Q: What is the target, and how does the starting design sit on it?

The target, from a Kribbella PKD domain-containing protein: MLAETKSVVFPGLTVKVQPKDRTLVNFENNVYTDDSKVSSTTVTLLGFPVEVQATPISYTWRFGDGTPALTTSTPGKASPGKEIIHKYLKRGNVRLTVTTNYAARYNVAGTGWQYVPGTVPITGPATPLAIHEAIPVLVDPER

The starting binder, a 91-residue minibinder: SKAMEEFKKELEELQKEGGLDPFAAALIPALGQVVELAVEDASEEELRRRKKKAKEEAKEYVKEFPELKKAFELLEEVFDEEIEKAKKAKQ

Computed backbone of the complex, before any changes:
Amino acid sequence: MLAETKSVVFPGLTVKVQPKDRTLVNFENNVYTDDSKVSSTTVTLLGFPVEVQATPISYTWRFGDGTPALTTSTPGKASPGKEIIHKYLKRGNVRLTVTTNYAARYNVAGTGWQYVPGTVPITGPATPLAIHEAIPVLVDPER
Amino acid sequence: SKAMEEFKKELEELQKEGGLDPFAAALIPALGQVVELAVEDASEEELRRRKKKAKEEAKEYVKEFPELKKAFELLEEVFDEEIEKAKKAKQ
């Protein structure tokens, strides 16, 4: 019950990558997440209703290739809106995550909203991506 | 009161620690405010009911967030002190 409430208020977001599942070394990959939103629920503490609300305010992207994490104020956009681009320089398999940094606030029994100090970082599930090297392809010159 | 001060200190220490479950971290300041409301101008009878409810709720919260165990133990002491104050105020 509490674990379910937690995931409703502070959802871990999934990285979406274009192209999906596999890409090439040096290819420009678009990353985003599309289910970022203000979330809220009401819990009961000692018989008092408490509204808890989470607002995404920034996103820390980890590309799984040893490059530094990137923090943005936008969740990115699916193509053609392409806002966050990343290239992989080595073949292999990586796991991408995004950490959504939430501003949290609560309202005890309707007395007014108060902010939780700092941010609440929530890392979502990893998205696998296979990075391939371009393999020379002999093009039939007679075609 | 002394128990209330110890309770609030525990909540502050929990917020300073890293590694808290994010949901528990968000609830900590709300818990502090709720406790102040729960004991403000409360009768002995009301405090006893709220203490009982707090003990029941603590079981679920501590099961899910073991890091809150000490805070809920101190909360029980808060209620005990407030109950004694309410008993003496009627004399």

A: Every structure and binding outcome here is computed, and none is measured. The binder's second helix lies along a largely hydrophobic surface, with Phe23 and Ala26 at target Phe10, Pro29 and Ala30 at target Tyr106, and Val34 among target Leu45, Leu46, Phe48 and Val108. Its third helix meets target Leu2 and the Leu46 loop, and binder Asp21 forms a salt bridge with target Lys6. Each step mutates the parent, the best design up to that point.

Q: Would the binder bind better or worse after Leu37Trp, Glu60Pro and Tyr61Phe?

A: Worse, by prediction. Trp37 reaches beyond target Phe48 to Val108 and Thr111, but binder Gln33 loses its hydrogen bond to Thr111. Phe61 cannot bond to the backbone of target Thr44, and proline may strain the third helix.

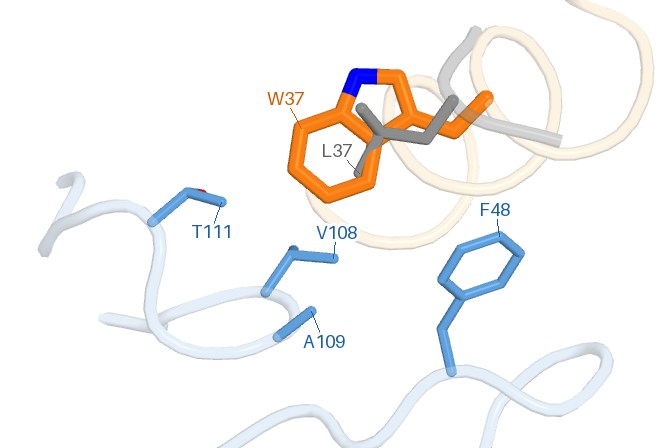
Leu37Trp by target Phe48, Val108 and Thr111, with the old side chain gray, the new one orange and target residues blue. In every panel, a dashed line is a polar contact in that particular model; the discussion ignores those that don't recur across predictions.

Q: Which binds more strongly, the parent or a variant with Gln15Arg, Phe23Trp and Glu60Tyr?

A: They look equivalent in the predictions, so the parent stays. Trp23 keeps target Thr5, Lys6 and Phe10 and adds Val52, suggesting room for a larger ring. Tyr60 still meets target Leu2, while Arg15 finds no lasting partner.

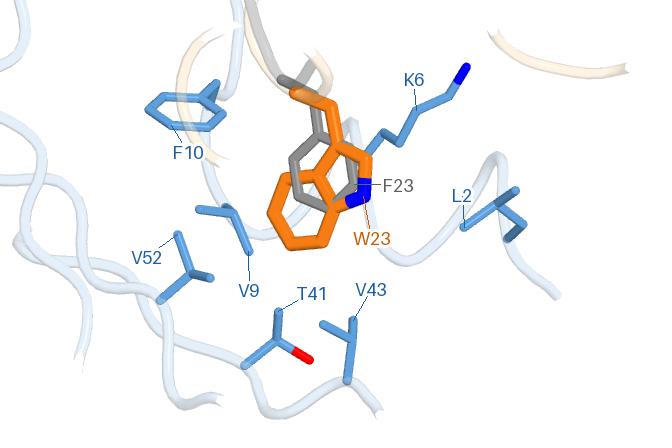
Phe23Trp near target Lys6, Phe10 and Val52.

Q: How do Val34Trp, Arg50Met and Phe65Met affect binding?

A: Predicted binding suffers severely, and the binder has no reliable placement. Arg50 and Phe65 only graze the target in the parent, whereas Val34 sits in a hydrophobic cluster. Overfilling it with tryptophan is the likeliest cause.

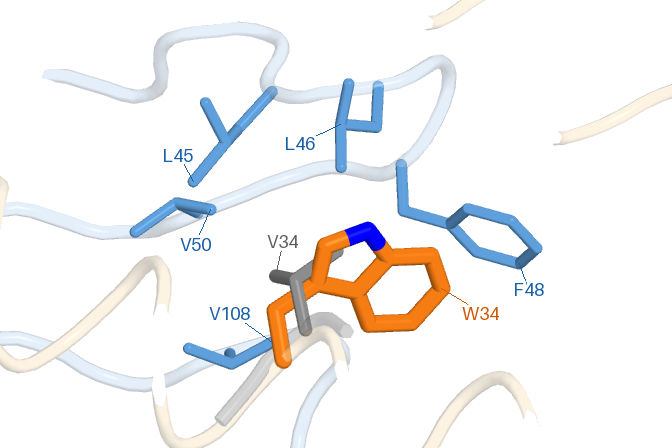
Val34Trp among target Leu45, Leu46, Phe48 and Val108.

Q: What is the net effect of Phe23Leu, Pro29Lys and Leu37Ile?

A: A predicted loss in binding. Lys29 and Ile37 keep their partners, but Leu23 retains only target Lys6, giving up Thr5 and Phe10. Binder Ala26 leaves Phe10 too, so this patch may need a broad ring at position 23.

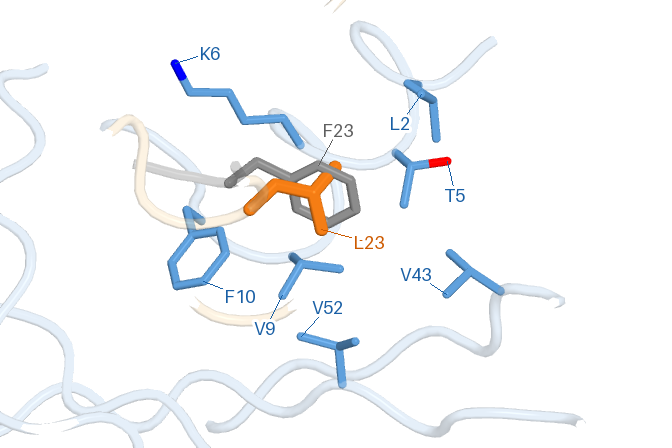
Phe23Leu beside target Thr5, Lys6 and Phe10.

Q: Is binding better or worse with Leu31Met, Arg50Gln and Tyr61Phe?

A: Neither, it is expected to be similar. Phe61 again lacks the bond to target Thr44 but stays against Leu2 and Leu45. Gln50 gains a hydrogen bond to the backbone of target Leu46, which may compensate. Met31 remains peripheral.

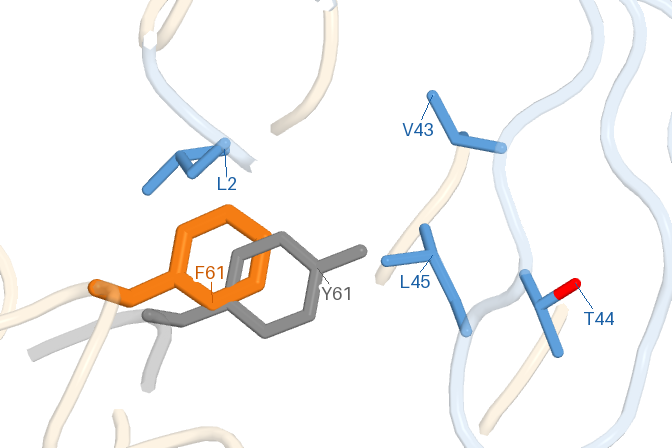
Tyr61Phe near target Leu2, Thr44 and Leu45.

Q: How does a variant with Ala30Gln, Gln33Leu and Glu60Leu rank against the parent?

A: The parent is predicted to bind more strongly. Leu33 keeps target Val108 but cannot hydrogen-bond to Thr111, and Leu60 only brushes Met1 and Leu2. Gln30 puts a longer side chain against target Tyr106, perhaps lifting the helix, since binder Ala26 loses target Phe10.

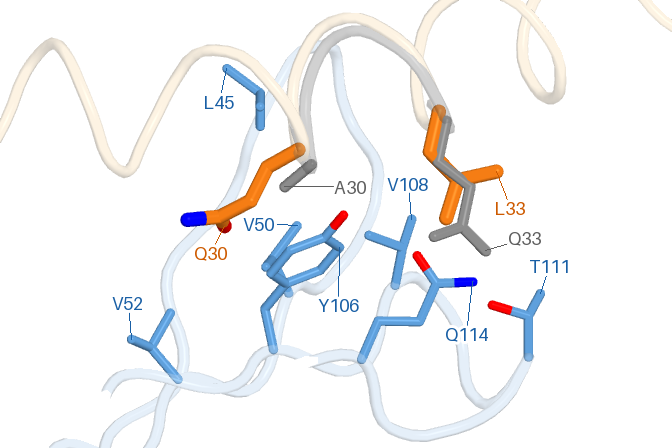
Ala30Gln and Gln33Leu by target Tyr106, Val108 and Thr111.

Q: What do Asp21Asn, Ala30Val and Leu31Gln do to binding?

A: They are highly unfavourable in the model. Neutral Asn21 loses the salt bridge to target Lys6, and Gln31 leaves the target's leucines. Val30 adds target Val50, yet binder Pro22 and Ala26 lose their partners, again hinting that bulk at position 30 unseats the helix.

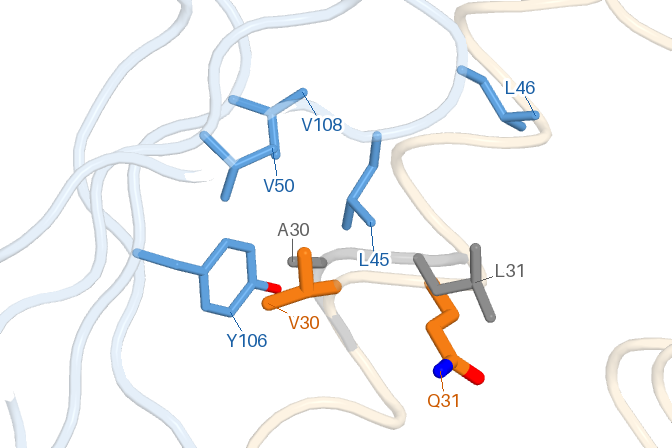
Ala30Val and Leu31Gln near target Leu45, Val50 and Tyr106.

Q: What is the net result of Ala38Val, Ala54Ile and Glu64Asn?

A: Computed binding falls. Val38 still meets target Phe48, Ile54 gains Leu46, and the shorter Asn64 keeps Leu2 but loses Ala3. These modest shifts do not clearly explain the loss.

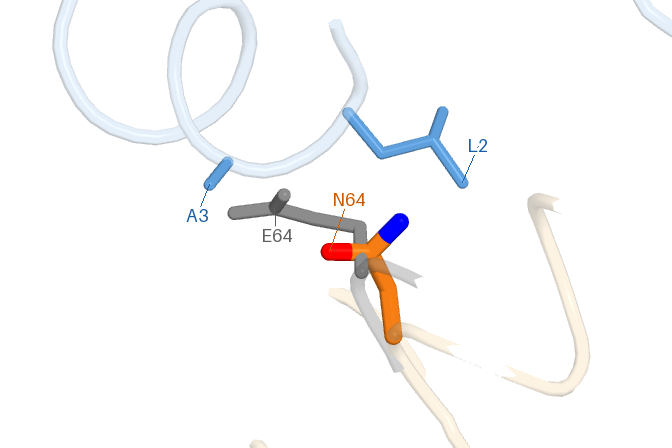
Glu64Asn beside target Leu2 and Ala3.

Q: Would the binder hold the target more or less tightly after Leu27Ala, Gln33Lys and Glu57Ile?

A: Neither, according to the prediction. Ile57 trades hydrogen bonds to the backbone of target Leu46 and Gly47 for hydrophobic contact with Leu45 and Leu46. Lys33 lies along target Val108 and Thr111 without the old hydrogen bond, and Ala27 gives up only glancing contacts.

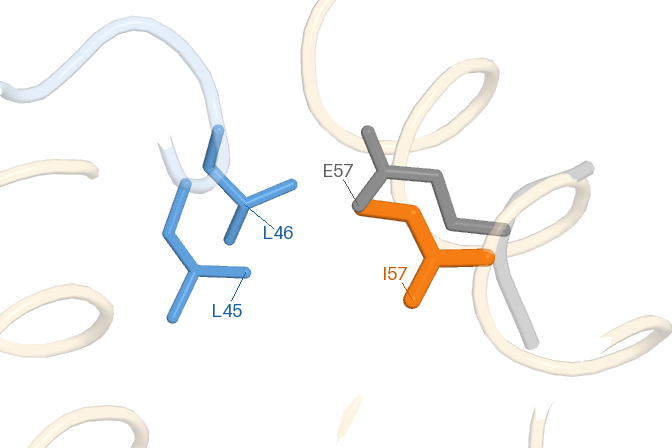
Glu57Ile by target Leu45 and Leu46, with the old binder laid onto the new pose.

Q: Which is stronger, the parent or a variant with Phe23Tyr, Pro29Lys and Gln33Phe?

A: The parent, by a wide predicted margin. Tyr23 keeps the old contacts but brings a hydroxyl to a greasy patch. Lys29 gains a backbone hydrogen bond with target Tyr106, while Phe33 spreads onto that residue and loses the Thr111 bond. Binder Pro22 leaves target Ile122 and Ala26 leaves Phe10, so the helix may sit less well.

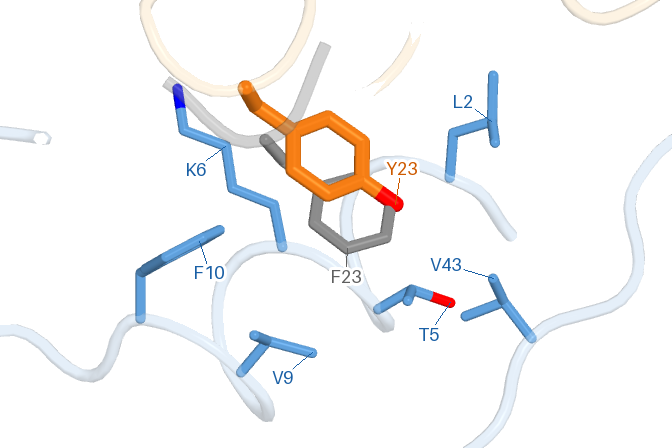
Phe23Tyr near target Thr5, Lys6 and Phe10.

Q: How would you characterise Ala26Lys, Lys53Ile and Glu60Ala?

A: Unfavourable for predicted binding. Lys26 extends to target Val116 and Val120, placing a charge among hydrophobic side chains, and binder Phe23 loses target Phe10. Ile53 drops target Gly47, and Ala60 no longer reaches Leu2.

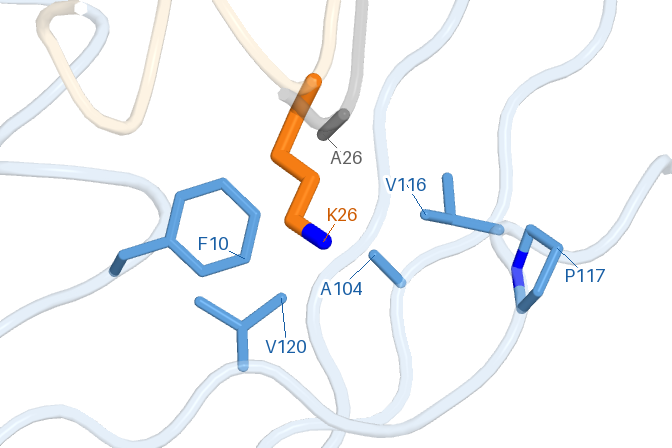
Ala26Lys among target Phe10, Val116 and Val120.

Q: What is the net effect of Pro22Ser, Leu27Phe and Glu57Asp?

A: None is predicted. Ser22 gives up target Ile122 but hydrogen-bonds to the backbone of Pro121, and Phe27 settles against Val52. The shorter Asp57 loses its bonds to the target's Leu46 loop, so gains and losses may cancel.

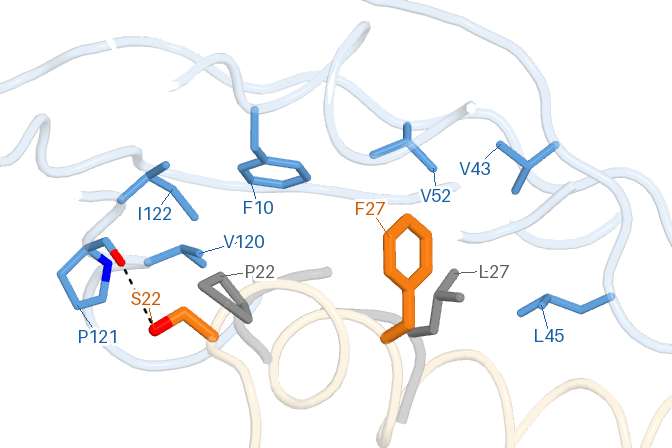
Pro22Ser and Leu27Phe near target Val52, Pro121 and Ile122.

Q: Does the binder fare better or worse with Leu37Tyr, Glu57Met and Leu75Phe?

A: Worse, the model suggests. Tyr37 adds target Val108 and a hydrogen bond to Thr111, but binder Ala38 loses target Phe48, as it does alongside Trp37. A large ring here may crowd its neighbour. Met57 swaps its hydrogen bonds for contact with target Leu45 and Leu46, and Phe75 keeps Leu46.

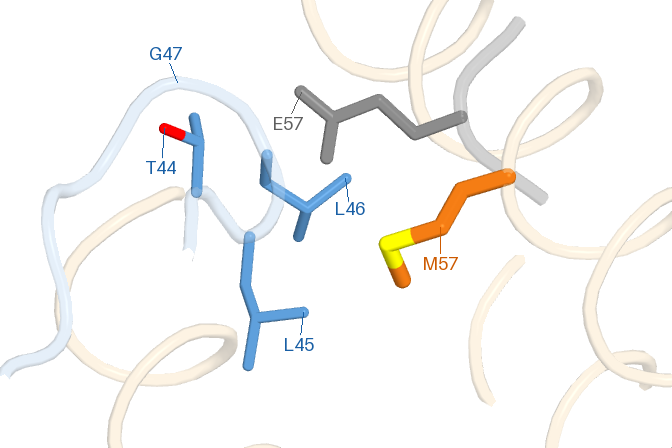
Glu57Met beside target Leu45, Leu46 and Gly47.

Q: How does a variant with Ala26Val, Glu57Ile and Glu60Val compare with the parent?

A: The variant appears stronger in the predictions and becomes the parent. Val26 keeps target Phe10 and adds Val52, Tyr106 and Val116, plausibly filling a hydrophobic hollow without lysine's charge. Ile57 and Val60 replace acids beside target Leu46 and Leu2. Ile57 also appears in an earlier neutral step, which points toward Val26 without isolating it.

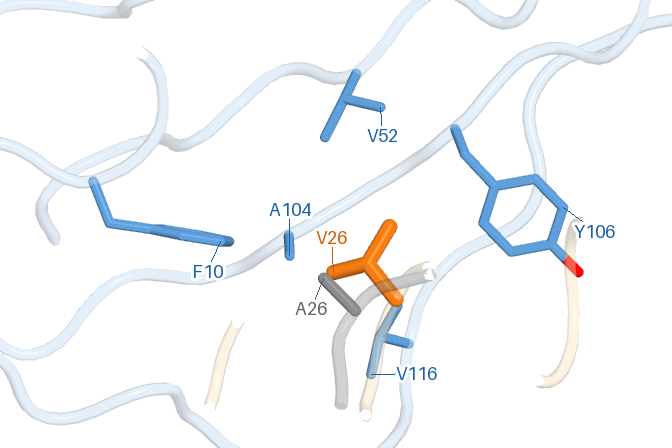
Ala26Val among target Phe10, Val52, Tyr106 and Val116.

Q: How do Ala38Asp, Arg50Lys and Ile83Leu affect this parent?

A: Modelled binding suffers. Asp38 sets a carboxylate against the ring of target Phe48, probably a poor match, and Lys50 loses the contact that arginine makes with that ring in this parent. Position 83 stays away from the target.

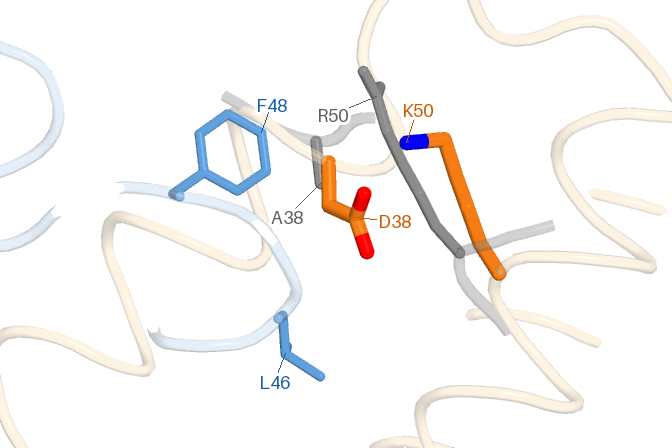
Ala38Asp and Arg50Lys by target Leu46 and Phe48.

Q: What is the net effect of Gly19Ala, Ala25Tyr and Arg50Tyr?

A: A predicted gain, and this variant becomes the parent. Where alanine only skims target Val116, Tyr25 rests on it and hydrogen-bonds to the backbone of Pro117. Tyr50 offers target Phe48 an aromatic partner, and binder Phe23 regains target Phe10, lost when the previous parent arose. Ala19 has no lasting target contact.

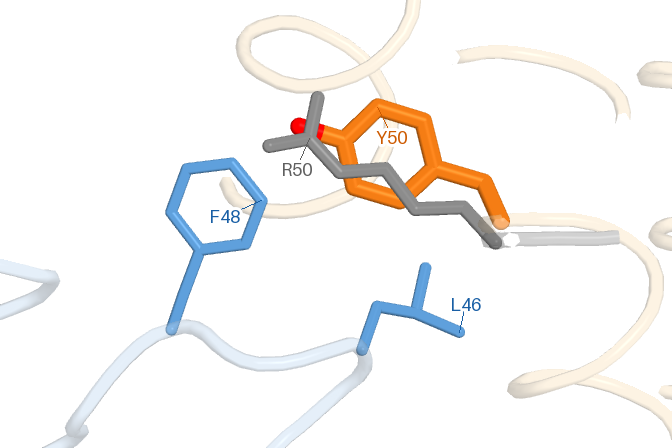
Arg50Tyr beside target Leu46 and Phe48.

Q: Would binding be better or worse after Gln15Arg, Tyr25Gln and Pro29Met?

A: Neither, it should be similar by prediction, so the parent stays. Gln25 keeps target Val116 but loses the Pro117 bond. Met29 may make up for that, reaching both residues and adding a backbone hydrogen bond with target Tyr106. Arg15 again finds no partner.

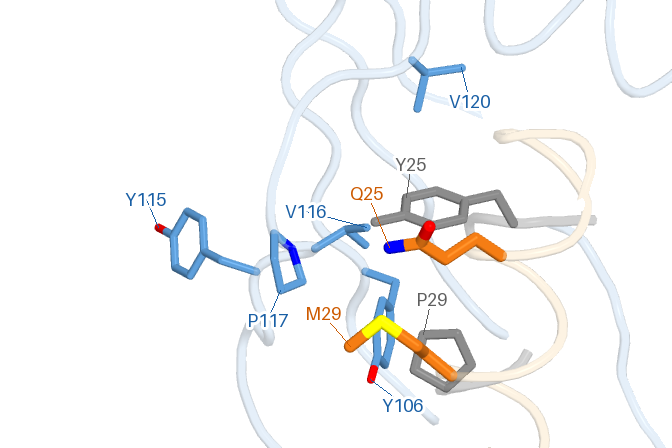
Pro29Met and Tyr25Gln near target Tyr106, Val116 and Pro117.

Q: Which binds more strongly, the parent or a variant with Gln33Ala, Val34Leu and Tyr61His?

A: The parent is predicted to be far stronger. Ala33 loses the bond to target Thr111 and most of its hold on Val108, and His61 shifts from target Leu45 to Leu2. Leu34 keeps valine's partners, but its bulk may displace the binder, whose Leu37 leaves target Phe48 while Asp21 and Glu64 lose their salt bridges to target Lys6.

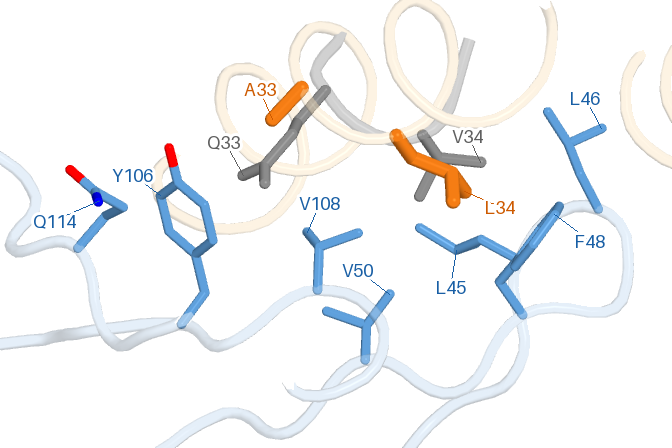
Val34Leu and Gln33Ala by target Leu45, Leu46, Phe48 and Val108.

Q: Which design is best overall?

A: The one carrying Ala26Val, Glu57Ile and Glu60Val, followed by Gly19Ala, Ala25Tyr and Arg50Tyr. It is predicted to bind better than the start, with a confidently modelled interface.

Its sequence: SKAMEEFKKELEELQKEGALDPFAYVLIPALGQVVELAVEDASEEELRRYKKKAKEIAKVYVKEFPELKKAFELLEEVFDEEIEKAKKAKQ

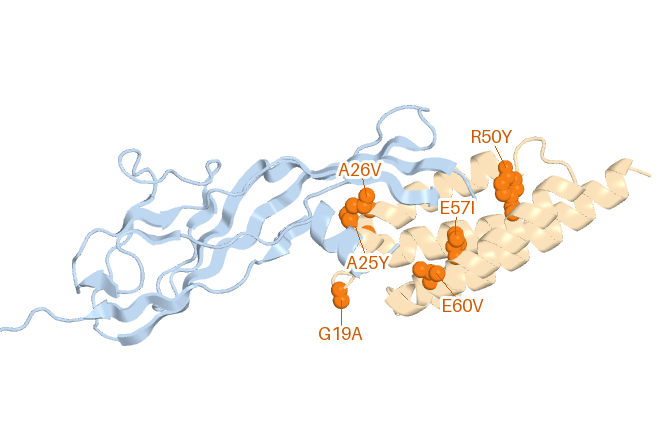
The final complex, with the target pale blue, the binder pale orange and side chains that differ from the start as orange spheres.

Q: What does this target want from a binder?

A: The predictions favor a closely fitted hydrophobic second helix, though mutations come in groups, so each preference is an inference. Binder position 23 suits phenylalanine or tryptophan at target Phe10, position 26 a valine beside it, and position 34 a valine in the cluster around target Leu45 and Phe48. Ala30 against target Tyr106 seems best kept small, and Leu37, Ala38 and Tyr50 cover target Phe48.

Around that core, the favored design has Tyr25 at target Val116 and Pro117, Gln33 bonded to target Thr111, Ile57 and Tyr61 on the target's leucines, and acids at 21 and 64 facing target Lys6. Lysine at 33 and several substitutions at 27 and 57 appear tolerated.

The predictions argue against extra bulk at 30, 34 and 38, large rings at 37, charges at 26 and 38, and leucine or tyrosine at 23. A side chain that gains contacts can still accompany weaker predicted binding, often when its neighbours lose theirs.